The target is a peptidase C39 domain-containing protein from a BD1-7 clade bacterium.

Target sequence (possibly one domain of the protein): MKFNENIAGVLSPTLKEMVLARGGLKSYITRAESLGVTHCDFSAIRKADYIEVRFVACGVAVPGHYCLVLGPQGRVVSKETVFPSA

Starting nanobody, numbered sequentially along the chain: QVQLQESGGGSVQPGGSLTLSCAASGYPVSKLNTGWFRQAPGKENEGVAAILARGGRKTYADSVKGRFTISRDNAKDTVYLRMNSLKPEDTAIYYCASNIDDEDYEDDDFYWGQGTQVTVSS

In silico complex, binder last:
Amino acid sequence: MKFNENIAGVLSPTLKEMVLARGGLKSYITRAESLGVTHCDFSAIRKADYIEVRFVACGVAVPGHYCLVLGPQGRVVSKETVFPSA
Amino acid sequence: QVQLQESGGGSVQPGGSLTLSCAASGYPVSKLNTGWFRQAPGKENEGVAAILARGGRKTYADSVKGRFTISRDNAKDTVYLRMNSLKPEDTAIYYCASNIDDEDYEDDDFYWGQGTQVTVSS
């Protein structure tokens, strides 16, 4: 899987690696690859008191997403996985 | 559930060394992605170093490269951060955090320790 990254200035290299290694994200990516997806958008946006991290499969009819919201202390506030489908 | 306990913090003079330990329980450390993070007063949480479960790949912040070394002992379920050439700027509460590196695992959260204080001052 190749990532189109838009995360500069929001995710540190350490936090990026921990996010990329999450089991739930690997499940989303595996489903996308089974559908022939080769690229995924990887974005992070700083809001007032949290960071939104989002992954979206490219080139599939229903891309779904993997979304992770991190609070001020680095804890997961919420997580959402919507698997892609053809 | 994964539980993490940090130890090894303390006070040292500039140029000194400390080794931090992160003892994991509730899941094998060999299957955890584990990172060290630090929080100084008035600053954002900073990622310091991480070691991945698969392949053991290590990542460091630019501010600590060449001075800090992360390592893992799977037999002791412990991750270490060896800190050399310590500077006053390294003063912070250090936390370890882990996530489970298993695609089929339902628990997809970050687990955090309580933190250990490192103080570098003359």

All structures and binding effects here were computed, and only experiments could confirm them.

## Variant 1: D101T

Making D101T in CDR3 left predicted binding about where it was. The binder's aspartate had formed a salt bridge with target K26, whereas threonine only grazed target A21 and G23. Giving up the charge pair cost nothing apparent, which suggests it contributed little. The starting design remained the parent.

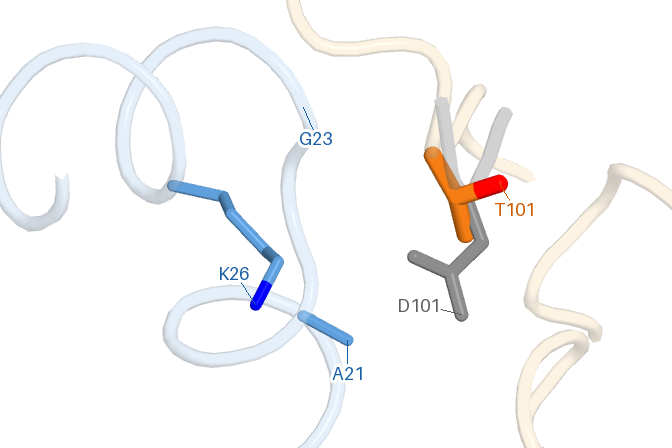
D101T beside target A21, G23 and K26, with the old side chain in gray, the new one in orange and target residues in blue. Only one of the repeated predictions is pictured each time, with dashes for its possible hydrogen bonds; the text follows the consensus of the predictions, so the two can differ.

## Variant 2: F110P

Computationally, the binder carrying F110P in CDR3 bound less favorably than the parent. The phenylalanine had rested against target M18, R22, L70 and V76, a largely hydrophobic patch. The proline variant could not be placed reliably, so its contacts are unknown. Proline offers much less surface and restricts the backbone, and either could have hurt. It was dropped.

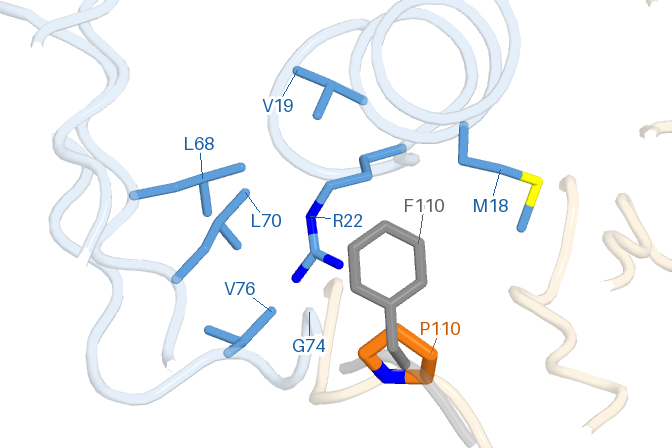
F110P with target M18, R22, L70, V76 and their neighbors.

## Variant 3: G35V

The binder bearing G35V in CDR1 underperformed the parent in the prediction and was discarded. The glycine had made only faint contact with target M18, and the model gave no trustworthy arrangement with valine. One plausible reading is that the absence of a side chain leaves room for the target helix carrying M18.

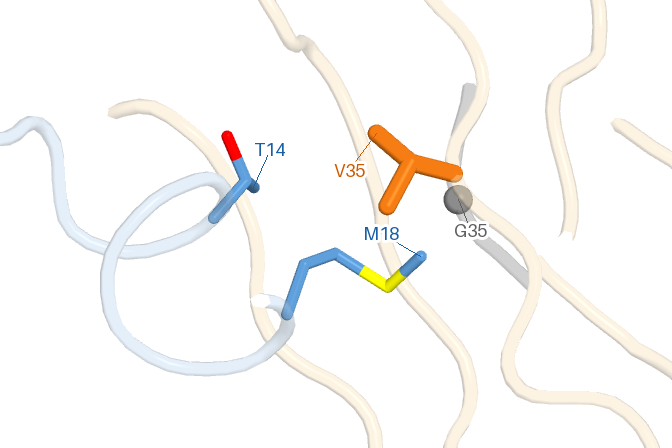
G35V near target T14 and M18.

## Variant 4: E103Y and F110L

The E103Y/F110L variant, with both substitutions in CDR3, was predicted to lose affinity and was not kept. Binder E103 had leaned on target K26 and hydrogen bonded to target T30 and, through its backbone, to target S27. Binder F110 had covered the patch around target M18 and V76.

The new binding geometry was uncertain. Tyrosine removes a charge near a lysine, and leucine is smaller than the ring it replaced, but neither substitution can be blamed individually.

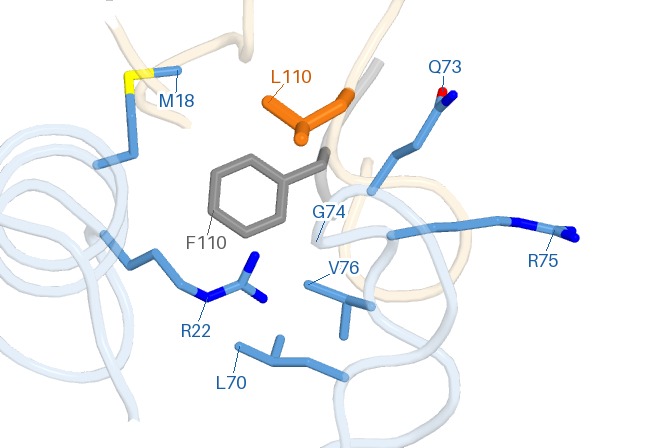
F110L with target M18, R22, L70, V76 and nearby residues.

## Variant 5: N33I and D101T

With N33I in CDR1 and D101T in CDR3, the binder was a stronger predicted hit and became the new parent. The asparagine had touched target A21 and hydrogen bonded to its backbone. Isoleucine gave up that bond but lay across target E17, M18 and A21, a helix face whose carbon-rich surface should suit a hydrophobic side chain. At binder position 101, a backbone hydrogen bond to target K26 replaced the salt bridge.

Elsewhere, binder D107 gained a salt bridge with target R22, and binder R54 no longer sat close to the like-charged target K26. Since D101T alone had been neutral, N33I probably drove the gain, although it was never tested by itself.

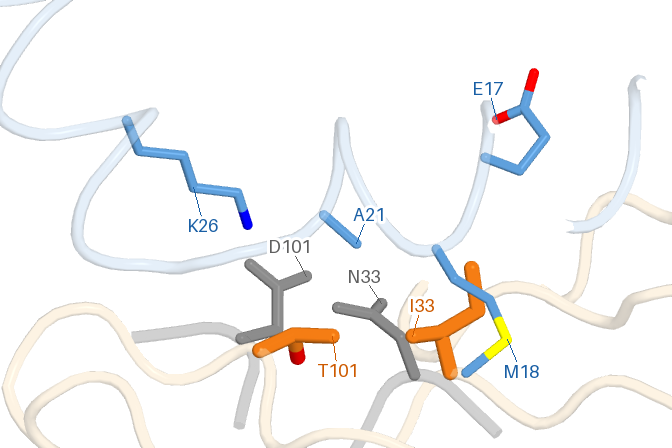
N33I and D101T with target E17, M18, A21 and K26.

## Variant 6: G35Q and E106D

On this prediction, G35Q in CDR1 together with E106D in CDR3 made binding much weaker, and both were rejected. In the parent, binder G35 had just brushed target T14 and M18, and binder E106 had been in slight contact with target K79. No dependable model of the new complex emerged. Crowding at position 35 would agree with the G35V result, but the shorter acid at 106 could also have contributed.

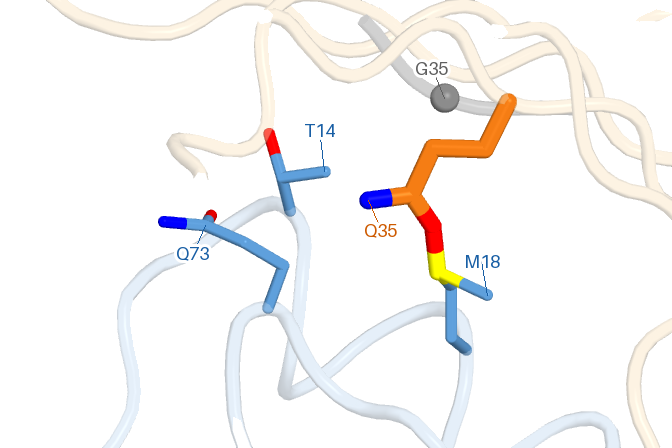
G35Q near target T14, M18 and Q73.

## Variant 7: D109E

Making D109E in CDR3 kept computed binding roughly level, so the parent stayed. Both acids formed a salt bridge with target R75 and a hydrogen bond to the backbone of target V76, although glutamate lost the close packing against V76. The site seemed to tolerate a longer side chain when those polar interactions survived.

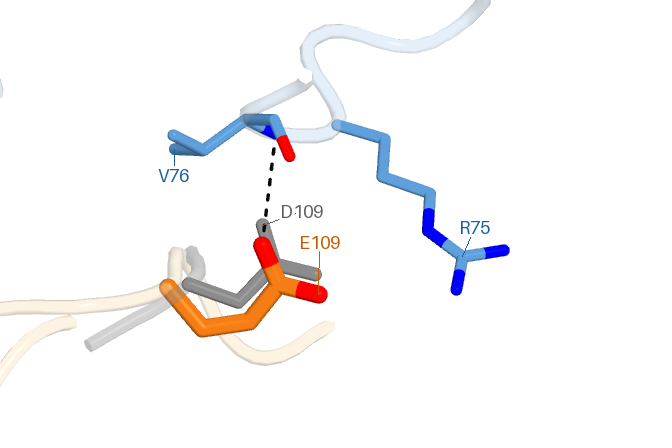
D109E with target R75 and V76.

## Variant 8: I33L and A97G

The binder carrying I33L in CDR1 and A97G in CDR3 compared unfavorably with the parent in the calculation and was set aside. Leucine kept the isoleucine's contacts with target E17 and M18 but lost target A21. Binder A97 had pressed against target M18, which glycine hardly reached. Both substitutions thinned the packing on the same helix, a likely cause of the decline, though their shares cannot be separated.

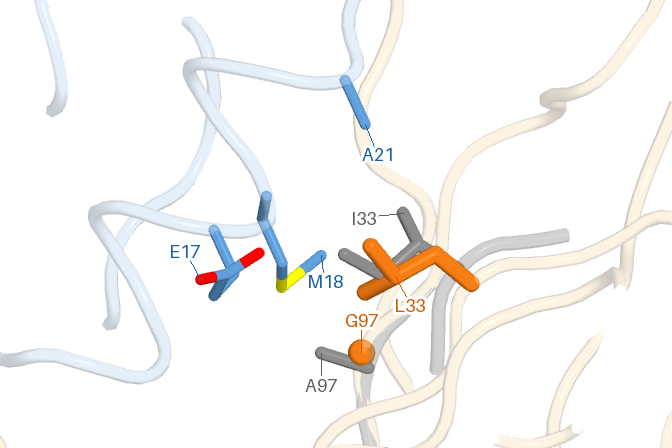
I33L and A97G with target E17, M18 and A21.

## Variant 9: L52T

The binder bearing L52T in CDR2 was predicted to outperform the parent and took its place. Leucine had lain against target E17, while threonine made only marginal contact with it. Meanwhile, binder T59 gained contact with target P13, and the backbone of binder E103 regained its hydrogen bond to target S27. A smaller, polar neighbor for the glutamate may have let the binder settle differently, but the local contacts alone do not explain the gain.

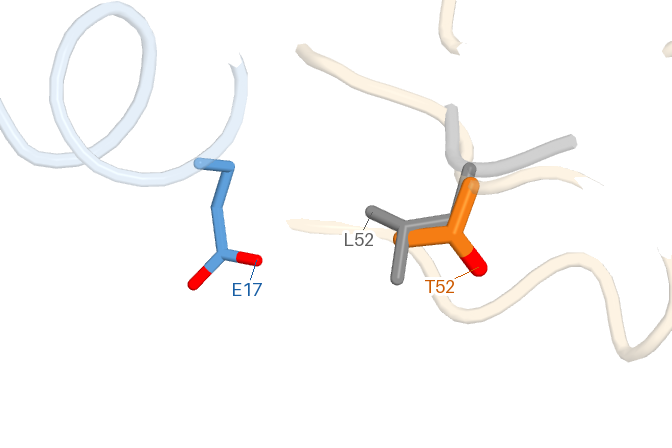
L52T beside target E17.

## Variant 10: S98F

The S98F variant, altered in CDR3, lost affinity in the model and was not carried forward. Serine and phenylalanine both merely skimmed target M18, so the ring added bulk without finding a surface to cover. Some contacts appeared elsewhere, including a salt bridge between binder E106 and target K79. The contacts give no clear reason for the loss.

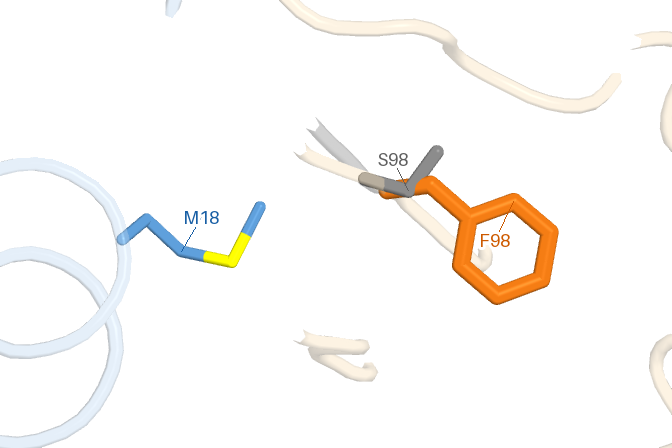
S98F near target M18.

## Variant 11: T59K

With T59K in CDR2, the binder was a weaker computed hit, and threonine was retained. It had fitted against both target P13 and E17. Lysine kept only the E17 contact and formed no salt bridge with it, despite the opposite charges. A compact side chain apparently suited this end of the helix better than a long, flexible one.

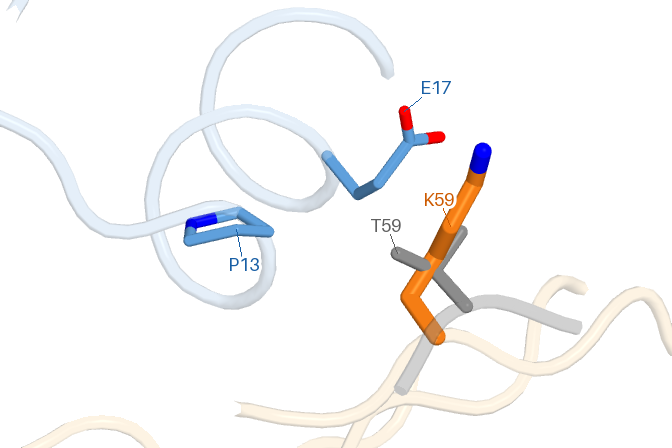
T59K with target P13 and E17.

## Variant 12: A50L

According to the prediction, A50L in CDR2 made binding weaker, so the parent was unchanged. Alanine had lightly touched target T14 and E17, and leucine made fuller contact with both. However, binder I33 lost its contact with target E17, and binder T59 lost target P13 and E17. The larger side chain may have wedged its neighbors off the helix.

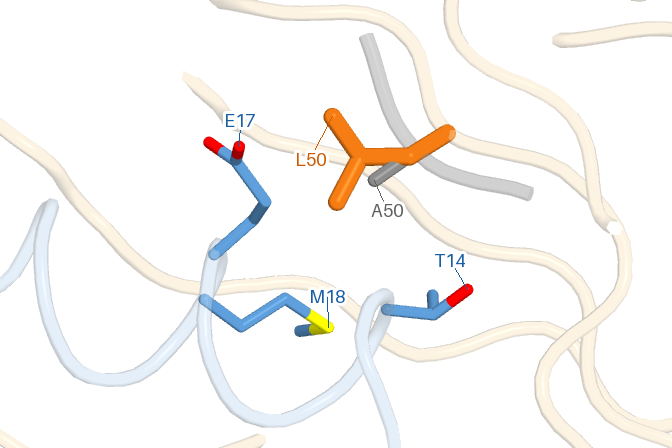
A50L with target T14, E17 and M18.

## Variant 13: R57T

Making R57T in CDR2 lowered predicted binding, and the substitution was dropped. The arginine had formed a salt bridge with target E17, whereas the short, neutral threonine had no consistent contact with the target. With no other interface changes apparent, the lost charge pair was the simplest explanation.

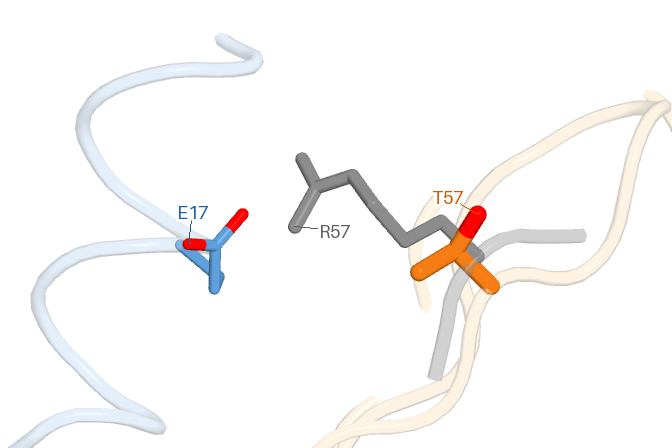
R57T near target E17.

## Variant 14: N99D

Computationally, the binder carrying N99D in CDR3 bound far more favorably, and it became the parent. Asparagine had been only loosely in touch with target M18, A21 and R22. Aspartate is almost the same size but negatively charged, and it formed a salt bridge with target R22.

Binder N45, in the framework, also gained packing and a hydrogen bond with target Q73, and binder E103 settled against target T30. Binder D108 lost its backbone hydrogen bond to target R22. The new charge pair probably anchored CDR3 without requiring any extra room.

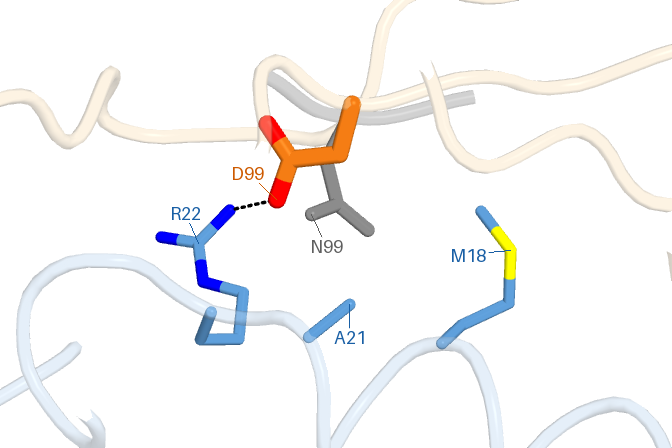
N99D with target M18, A21 and R22.

## Variant 15: E106V

The binder bearing E106V in CDR3 fell short of the parent in predicted binding and was rejected. In this parent, the glutamate was deeply involved in the interface, forming salt bridges with target R22 and K79 and hydrogen bonds to target Y66 and the backbone of target G24. Valine can make none of those side-chain interactions and held no lasting contact. Binder D107 picked up a salt bridge with target R22, which evidently did not make up the difference.

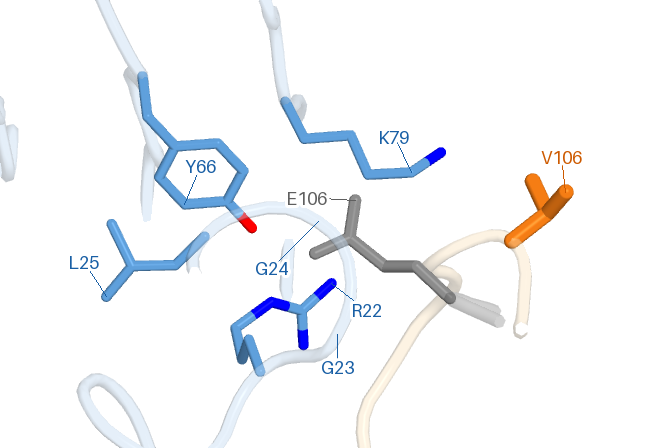
E106V with target R22, G24, Y66, K79 and their neighbors.

## Variant 16: T52L and T101D

The T52L/T101D variant, which restored the starting residues at these CDR2 and CDR3 positions, was predicted to keep about the parent's affinity. Leucine again lay against target E17, and aspartate swapped the backbone hydrogen bond to target K26 for a salt bridge. Binder E103 lost its packing against target S27 and T30.

The earlier advantage of T52 may have depended on its background, or the two reversions may have offset each other. The parent kept both threonines.

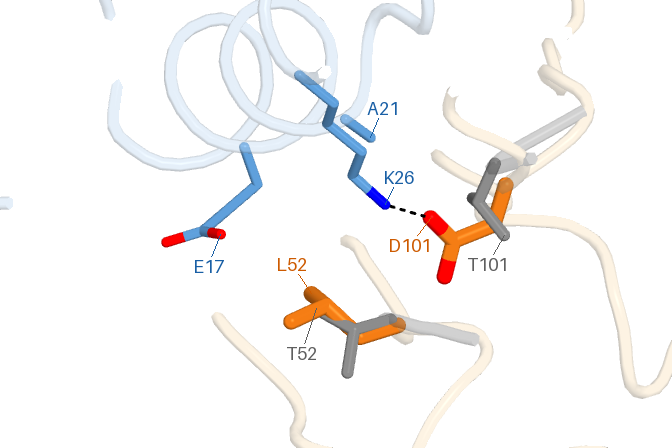
T52L and T101D with target E17, A21 and K26.

## Variant 17: D109M

With D109M in CDR3, the binder was a far weaker predicted hit and was discarded. Aspartate had provided a salt bridge with target R75 and a hydrogen bond to the backbone of target V76, while methionine only brushed target R22 and V76. Binder Q39 and N45 also lost their hydrogen bonds to target Q73. Given that glutamate had been tolerated here, the carboxylate appeared to matter more than side-chain length.

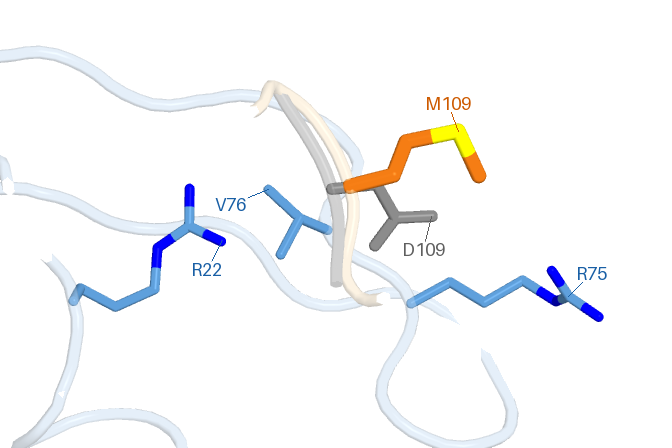
D109M with target R22, R75 and V76.

## What the predictions favor

The best design overall was variant 14, carrying N33I, L52T, N99D and D101T. Its interface was modelled with confidence, and it was predicted to bind far better than the starting nanobody.

Final sequence: QVQLQESGGGSVQPGGSLTLSCAASGYPVSKLITGWFRQAPGKENEGVAAITARGGRKTYADSVKGRFTISRDNAKDTVYLRMNSLKPEDTAIYYCASDITDEDYEDDDFYWGQGTQVTVSS

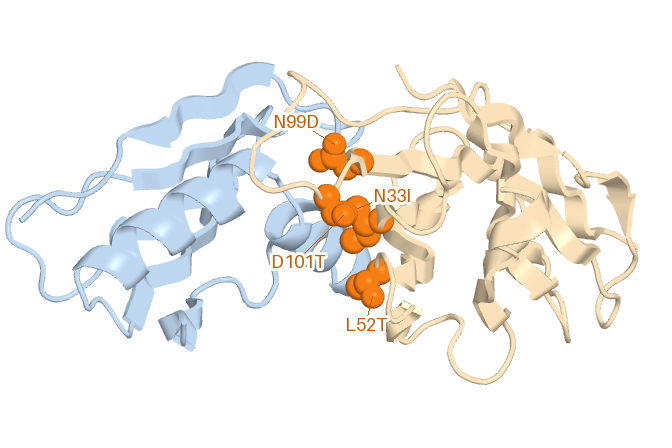
The whole final complex, with the target in pale blue, the binder in pale orange and the side chains that differ from the start as orange spheres.

The predictions favored acidic CDR3 side chains facing the target's basic residues: binder D99 at target R22, binder E106 between target R22 and K79, and aspartate or glutamate at binder position 109 for target R75. Binder R57 supplied the opposite pairing with target E17. Charge mattered less at binder position 101, where aspartate and threonine performed alike near target K26.

They also favored a close hydrophobic fit around target M18, with binder I33 along the helix and binder F110 reaching across to target V76. Framework residues F37 and W112 extended the binder's packing, though neither was varied. Small residues were preferred at binder positions 35, 50, 59 and 98, with less consistent support for threonine at 52.

On these predictions, the things to avoid are extra bulk against the target helix running from P13 to A21, thinner packing around target M18, and neutral replacements for the binder's charges at 57, 99, 106 and 109.